# Side chains at an acetyltransferase interface

An arginine sits on a strand of our target, [ribosomal protein bS18]-alanine N-acetyltransferase, in a site that mixes hydrophobic and acidic side chains. What should an 86-residue minibinder offer such a surface?

Target sequence: MVIEDLEQVAELEQRSFSDSWSKHLLEDMLNSELDEAWVLEEEPGTVAAYANFRFFSGEGELMRIAVLPEFRGRGYSRKLMERLEKSSLERGVPELTLEVRAGNEAAIRLYKSCGFQTEAVRKDYYRNPREDALILWRRGFLGIPT

Starting binder: SRKELIQLAEALRFAVRQKKSPDRQERYLSRLYKAVGGSPELEAMYQAYLKFKAAAQAHEGDEEVLQALREEFVAFLEEMKERLEQ

Here is the predicted structure of the unmutated complex.
Amino acid sequence: MVIEDLEQVAELEQRSFSDSWSKHLLEDMLNSELDEAWVLEEEPGTVAAYANFRFFSGEGELMRIAVLPEFRGRGYSRKLMERLEKSSLERGVPELTLEVRAGNEAAIRLYKSCGFQTEAVRKDYYRNPREDALILWRRGFLGIPT
Amino acid sequence: SRKELIQLAEALRFAVRQKKSPDRQERYLSRLYKAVGGSPELEAMYQAYLKFKAAAQAHEGDEEVLQALREEFVAFLEEMKERLEQ
């Protein structure tokens, strides 16, 4: 992800989340050494999907993942999850975590297919609408010693 | 190390602005205590976090106050990061 992508990613955020991240926050994250921001382009210059990963103190986190509605069903979310796995291996980070709305059945199925498991529930974590969060972890994966 | 303290301040700042759960912020603090042990800067960030958490709990449901509390904690973390970078 480069600075020229920010406008399209900000629009994707607003179309995907009720509590969307600002362009300013996205720009800050692009400049962070803790974060990796990735886009998938349907064609050169056309952002179809994006994700943000954070790596801190031996743990990786999927901070955000989104696909434009018109490009869903093309395997973009799975490609971004594969990128997260590759990034964690490159960094030697053996554990991954994420937070997801409890009612987001499609995302939960994707994450479980990637080896994540539900380890906690946070009551009324999300707003607009009010909803529980599931805390998912993938621990000790892919030949990295723990 | 000084770099790890700067990274903690950055991680906390983003988690607060992204409205991540208190569990995430506490995990960042816990991981750093385990990795490098205590320091005055780590203790200062932890105490600032505890003040923010208590105030946010006291004002649960008041988004205007919560946003002001977030910005106050973010400002502290930015100041800490700047001091560590000098």
């Amino acid at each position: 992800m480069v600075i020229e992508d920010l406008e399209q990613v900000a629009e994707l955020e607003q179309r995907s989340f009720s509590d969307s991240w600002s362009k300013h926050l996205l720009e800050d994250m692009l400049n962070s050494e803790l974060d990796e921001a990735w886009v998938l382009e349907e064609e050169p210059g056309t952002v179809a999907a994006y994700a943000n990963f954070r790596f801190f103190s031996g743990e990786g986190e999927l901070m955000r993942i989104a696909v434009l509605p018109e490009f869903r069903g093309r395997g973009y979310s799975r490609k971004l999850m594969e990128r997260l796995e590759k990034s964690s291996l490159e960094r030697g980070v053996p554990e991954l975590t994420l937070e997801v709305r409890a009612g987001n059945e499609a995302a939960i199925r994707l994450y479980k297919s990637c080896g994540f498991q539900t380890e906690a529930v946070r009551k009324d974590y999300y707003r607009n609408p009010r909803e529980d969060a599931l805390i998912l972890w993938r621990r000790g994966f892919l030949g990295i010693p723990t | 190390s000084r770099k790890e303290l700067i990274q903690l301040a950055e991680a906390l700042r983003f988690a607060v602005r992204q409205k991540k759960s208190p569990d995430r912020q506490e995990r960042y603090l816990s991981r750093l205590y385990k990795a490098v042990g205590g320091s005055p800067e780590l203790e200062a960030m932890y105490q600032a976090y505890l003040k923010f958490k208590a105030a946010a709990q006291a004002h649960e449901g008041d988004e205007e106050v919560l946003q002001a509390l977030r910005e106050e904690f973010v400002a502290f973390l930015e100041e800490m990061k700047e001091r560590l970078e000098q």

All structures and binding outcomes here are computed, not measured. Replacements are always in the binder, and each trial starts from the incumbent, the best design so far.

## 1. Positions 14 and 17

In the binder's first helix, F14 contacts target L25, D28, M29, S32 and R54, while R17 meets target L25 and D28. Does F to L at position 14, with R to K at position 17, enhance binding?

Yes, predicted binding improves, and both replacements carry forward. K17 preserves the packing and the salt bridge to target D28. L14 touches only target R54, while binder E10 gains a hydrogen bond to target S32. A smaller residue may let the helix settle, though neither replacement is tested alone.

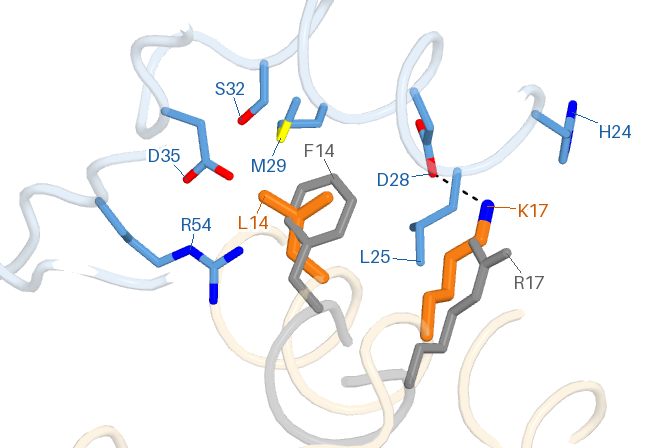
F to L at position 14 and R to K at position 17, old side chains gray and new orange, with target L25, D28 and R54 in blue. Each close-up shows one of several predicted models, with close polar atoms joined by dashes; the text counts only contacts that most of the models share.

## 2. Positions 11 and 14

Binder A11 rests against target F56, and L14 against target R54. Is the binder worse after A to I at position 11 and L to Y at position 14?

Yes, it is predicted to bind far worse, so the incumbent stays. I11 reaches target L34, R54 and F56, and Y14 hydrogen-bonds to the backbone of target D28, but binder E10 loses target S32 and L34. The added bulk may displace the helix.

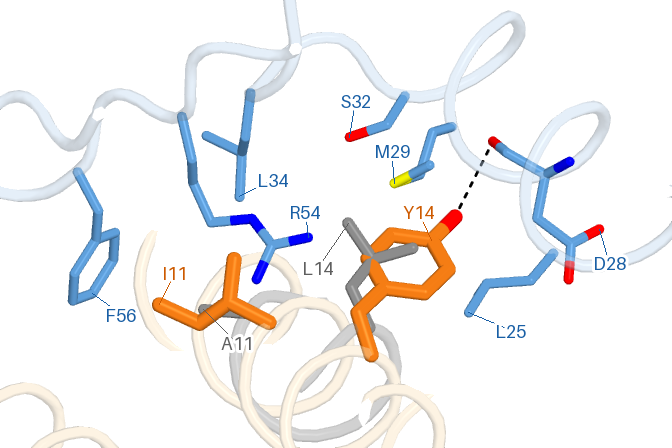
A to I at position 11 and L to Y at position 14, beside target D28, R54 and F56.

## 3. Positions 4 and 24

Binder E4 grazes target F56, while R24, in the second helix, forms salt bridges with target E61 and E99. Would E to V at position 4 and R to T at position 24 disrupt binding?

No, modelled binding improves, and both are kept. V4 remains peripheral, T24 hydrogen-bonds to target E99, and binder R27 takes over the bridge to target E61. Perhaps one arginine fits this acidic patch more comfortably than two, although V4 may also contribute.

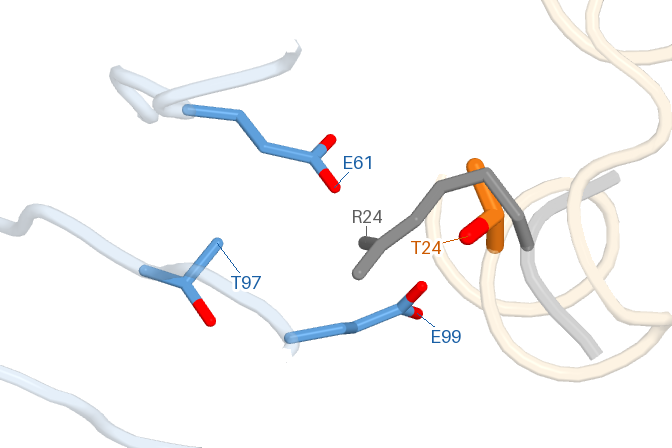
R to T at position 24, near target E61, T97 and E99.

## 4. Positions 10 and 18

Binder E10 hydrogen-bonds to target S32. Binder Q18 lies against target W21, L25 and M29 and hydrogen-bonds to target R54. Do E to Q at position 10 and Q to H at position 18 push affinity up or down?

Sharply down, in the prediction, and the incumbent stands. Both residues retain some packing, but both hydrogen bonds vanish, as does one from binder Y28 to target E61. Packing probably cannot substitute for these polar links.

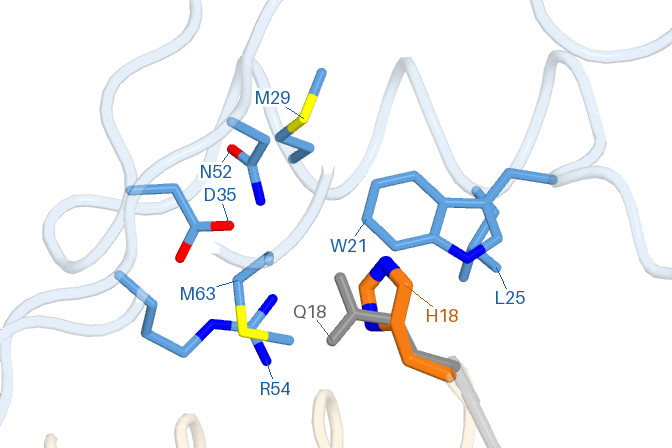
Q to H at position 18, among target W21, L25 and R54.

## 5. Position 32

Binder L32, in the second helix, only brushes target F56. Should we expect L to A at position 32 to keep, gain or lose binding?

A gain is predicted, and A32 joins the incumbent. Alanine is equally marginal to the interface. Elsewhere, binder S21 gains a hydrogen bond to target E99, and binder A11 eases off target F56. These contacts do not clearly explain the improvement.

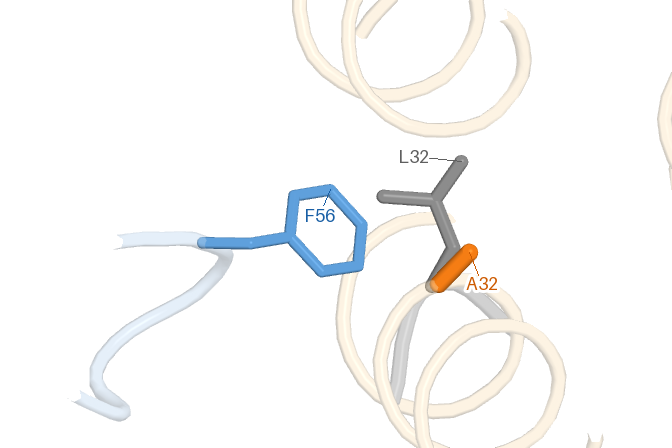
L to A at position 32, near target F56.

## 6. Positions 18 and 31

Binder Q18 hydrogen-bonds to target R54, while R31 bonds to the backbone of target S57 and pairs with target E59. Would Q to V at position 18 and R to Q at position 31 make the design bind less well?

Yes, computed binding weakens, and neither is kept. V18 contacts target W21, L25 and M29 but offers no polar group, while Q31 trades the salt bridge for a hydrogen bond. Either loss could matter.

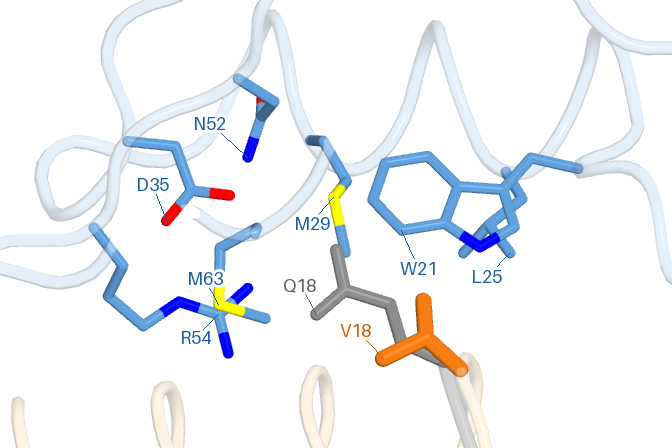
Q to V at position 18, among target W21, L25, M29 and R54.

## 7. Positions 21 and 31

Binder S21, in the loop between the helices, hydrogen-bonds to target E99 and Y125, while R31 holds target S57 and E59. Does S to M at position 21, with R to H at position 31, enhance binding?

No, predicted binding is about the same, and the incumbent remains. M21 spreads across target E99, R122, Y125 and I135, and H31 hydrogen-bonds to target E59. New packing may offset the lost salt bridge, or both positions may simply be tolerant.

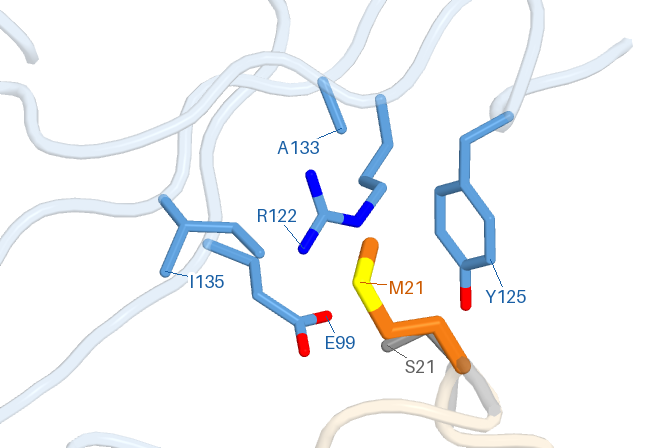
S to M at position 21, beside target E99, R122, Y125 and I135.

## 8. Positions 27 and 28

Binder R27 bridges target E59 and E61 and leans on target W137. Binder Y28 hydrogen-bonds to target R54 and E61. Is the binder worse after R to Q at position 27 and Y to N at position 28?

Yes, it is modelled as worse, and we keep the incumbent. Q27 retains only target W137, and N28 only target F56. The shorter, neutral amides seem unable to sustain the polar network across these strands.

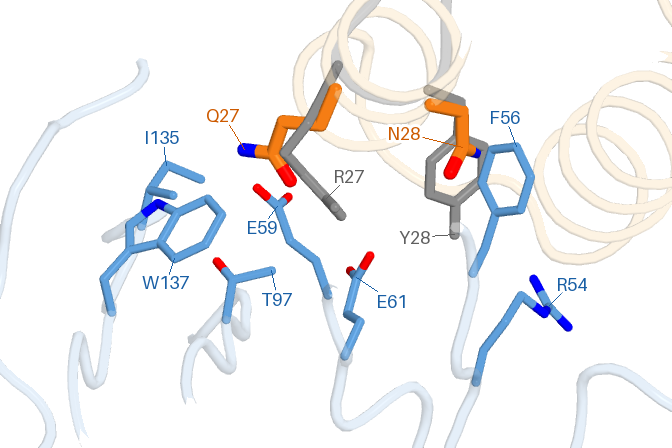
R to Q at position 27 and Y to N at position 28, facing target R54, E59 and E61.

## 9. Position 28

Besides making those hydrogen bonds, binder Y28 lays its ring against target R54 and F56. Would Y to W at position 28 disrupt binding?

Yes, predicted binding suffers, so tyrosine stays. W28 keeps both packing partners but loses both hydrogen bonds. This single replacement suggests that the tyrosine hydroxyl, able both to donate and to accept, matters beyond the ring.

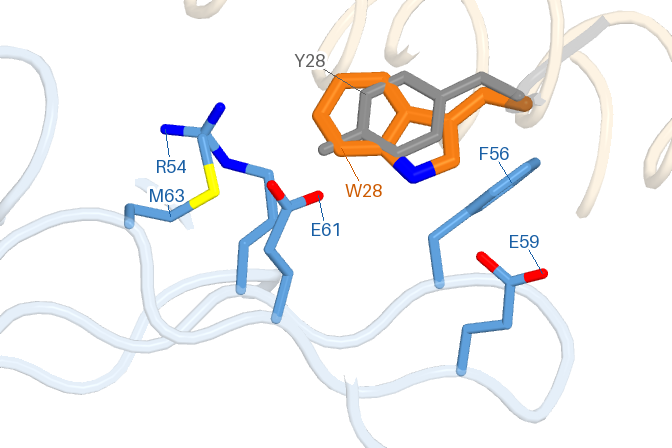
Y to W at position 28, against target R54, F56 and E61.

## 10. Positions 7 and 21

Binder Q7 lies on target L34 and F56, and S21 bonds to target E99 and Y125. Which way do Q to F at position 7 and S to N at position 21 move affinity?

Neither way, the prediction suggests, so the incumbent holds. F7 has the same partners as glutamine, which may be why a ring brings no evident gain. N21 loses target E99 but keeps its backbone bond to target Y125.

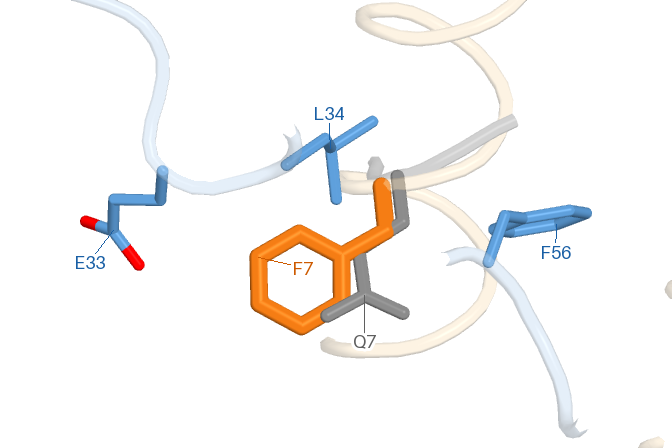
Q to F at position 7, beside target L34 and F56.

## 11. Positions 18 and 32

Binder Q18 links to target R54, while A32 scarcely reaches target F56. Will Q to F at position 18 and A to N at position 32 keep, gain or lose binding?

A large loss is predicted, and both are dropped. F18 contacts target W21, L25 and M63, and N32 hydrogen-bonds to target S57. However, the link to target R54 disappears, and binder R27 and Y28 both lose their bonds to target E61. The bulky ring may unsettle that network.

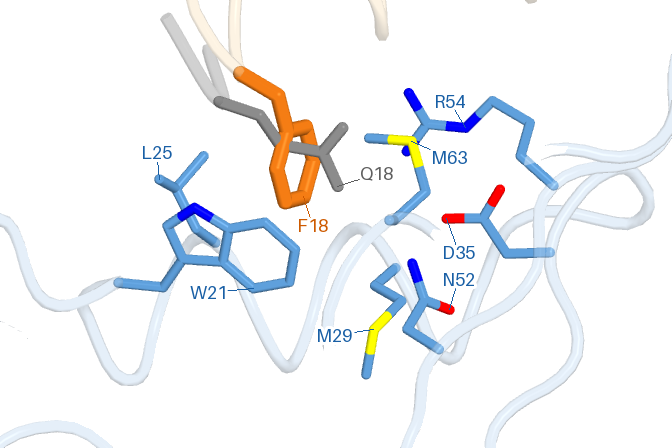
Q to F at position 18, among target W21, R54 and M63.

## 12. Position 21

Binder S21 hydrogen-bonds to target E99 and, through the backbone, to target Y125. Would S to P at position 21 leave the design binding less well?

No, it is expected to bind about as well, and the incumbent stays. Proline, lacking a hydroxyl and a backbone NH, loses both bonds but still touches target Y125. Those bonds appear dispensable.

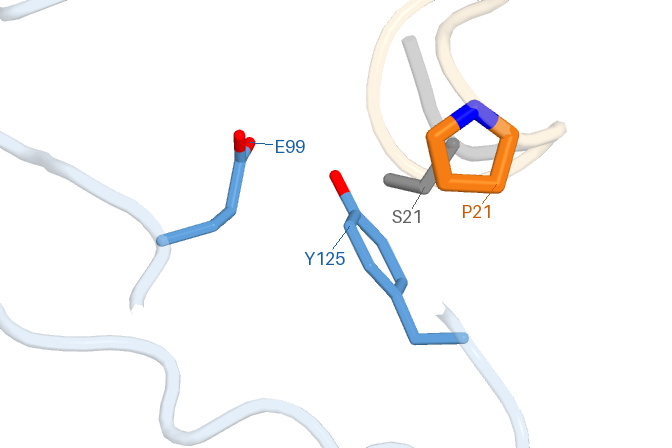
S to P at position 21, near target E99 and Y125.

## 13. Positions 18 and 20

Binder Q18 bonds to target R54, while loop residue K20 touches target M63 and pairs with target E99. Does Q to E at position 18, with K to G at position 20, enhance binding?

No, computed binding is essentially unaltered, and neither is adopted. E18 forms a salt bridge with target R54, while G20 makes no lasting contact. Keeping a partner for that arginine may suffice, or may compensate for the missing lysine.

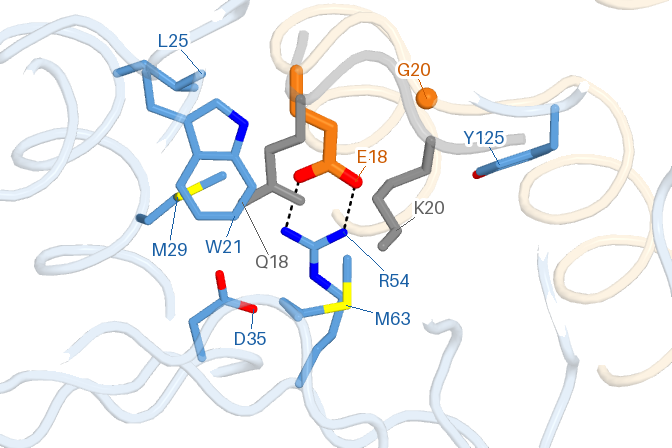
Q to E at position 18 and K to G at position 20, with target W21, R54 and M63.

## 14. Position 19

Binder K19, also in the loop, merely skims target Y125. Would K to T at position 19 disrupt binding?

No, modelled binding looks undisturbed, and the incumbent remains. T19 finds no stable partner, and binder S21 loses its hydrogen bonds, again suggesting a forgiving loop.

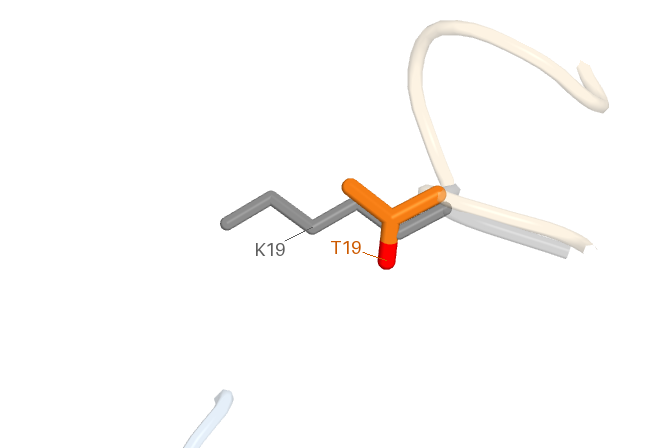
K to T at position 19, with no target residue near enough to show.

## 15. Positions 18 and 31

Binder Q18 hydrogen-bonds to target R54, and R31 forms a salt bridge with target E59. Do Q to L at position 18 and R to S at position 31 send affinity up or down?

Down, by prediction, so both are set aside. L18 nestles against target W21, L25 and M29 without bonding to the arginine. S31 hydrogen-bonds to target S57 and E59 but carries no charge. Extra hydrophobic contact apparently fails to repay the polar losses.

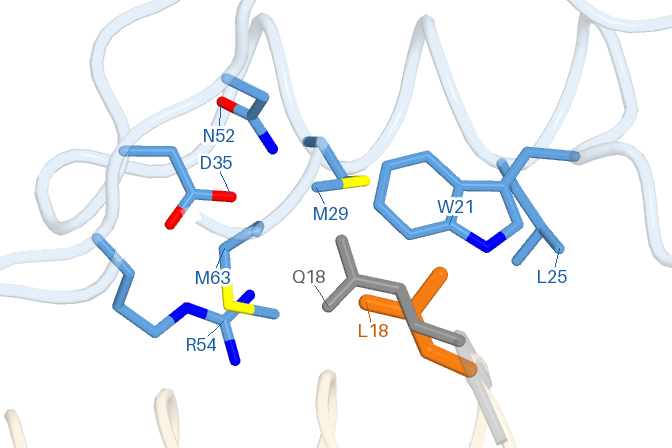
Q to L at position 18, among target W21, L25, M29 and R54.

## 16. Positions 11 and 24

Binder A11 sits just within reach of target L34, R54 and F56, and T24 hydrogen-bonds to target E99. Would A to F at position 11 and T to V at position 24 make the design bind less well?

Yes, far less well in the prediction, and the incumbent stands. F11 presses on target L34 and R54, while V24 loses the hydrogen bond. Crowding, a missing hydroxyl or both could be responsible.

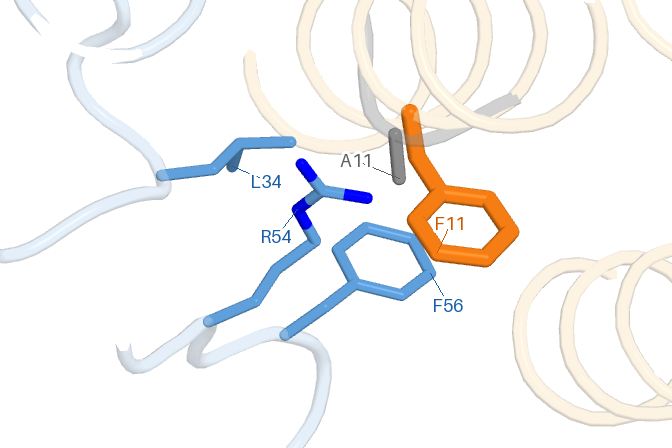
A to F at position 11, beside target L34, R54 and F56.

## What does this target want?

The best design carries E to V at position 4, F to L at position 14, R to K at position 17, R to T at position 24 and L to A at position 32. It is predicted to bind far better than the start, with a confidently modelled interface.

Final binder: SRKVLIQLAEALRLAVKQKKSPDTQERYLSRAYKAVGGSPELEAMYQAYLKFKAAAQAHEGDEEVLQALREEFVAFLEEMKERLEQ

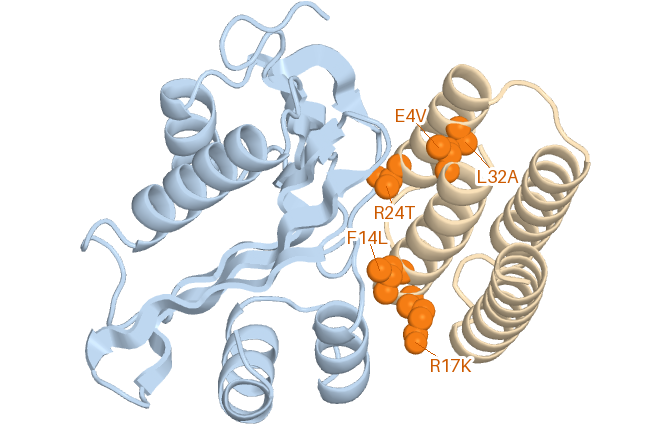
The final complex, target pale blue and binder pale orange, with side chains that differ from the start as orange spheres.

The predictions favor polar partners for target R54: tyrosine at binder position 28, and glutamine, or perhaps glutamate, at 18. Around them, the favored design meets target E59 and E61 with binder R27, supported at target E59 by binder R31. It offers binder T24 to target E99, and binder R13 and K17 to target D28.

Compact side chains are favored at binder positions 11 and 32, with leucine at 14, while 7, 19 and 21 look tolerant. Paired replacements leave individual blame uncertain, but the predictions argue against bulk at 11, aromatic rings at 14, hydrophobic or ring side chains at 18, and removing the polar groups at 24, 27 and 28.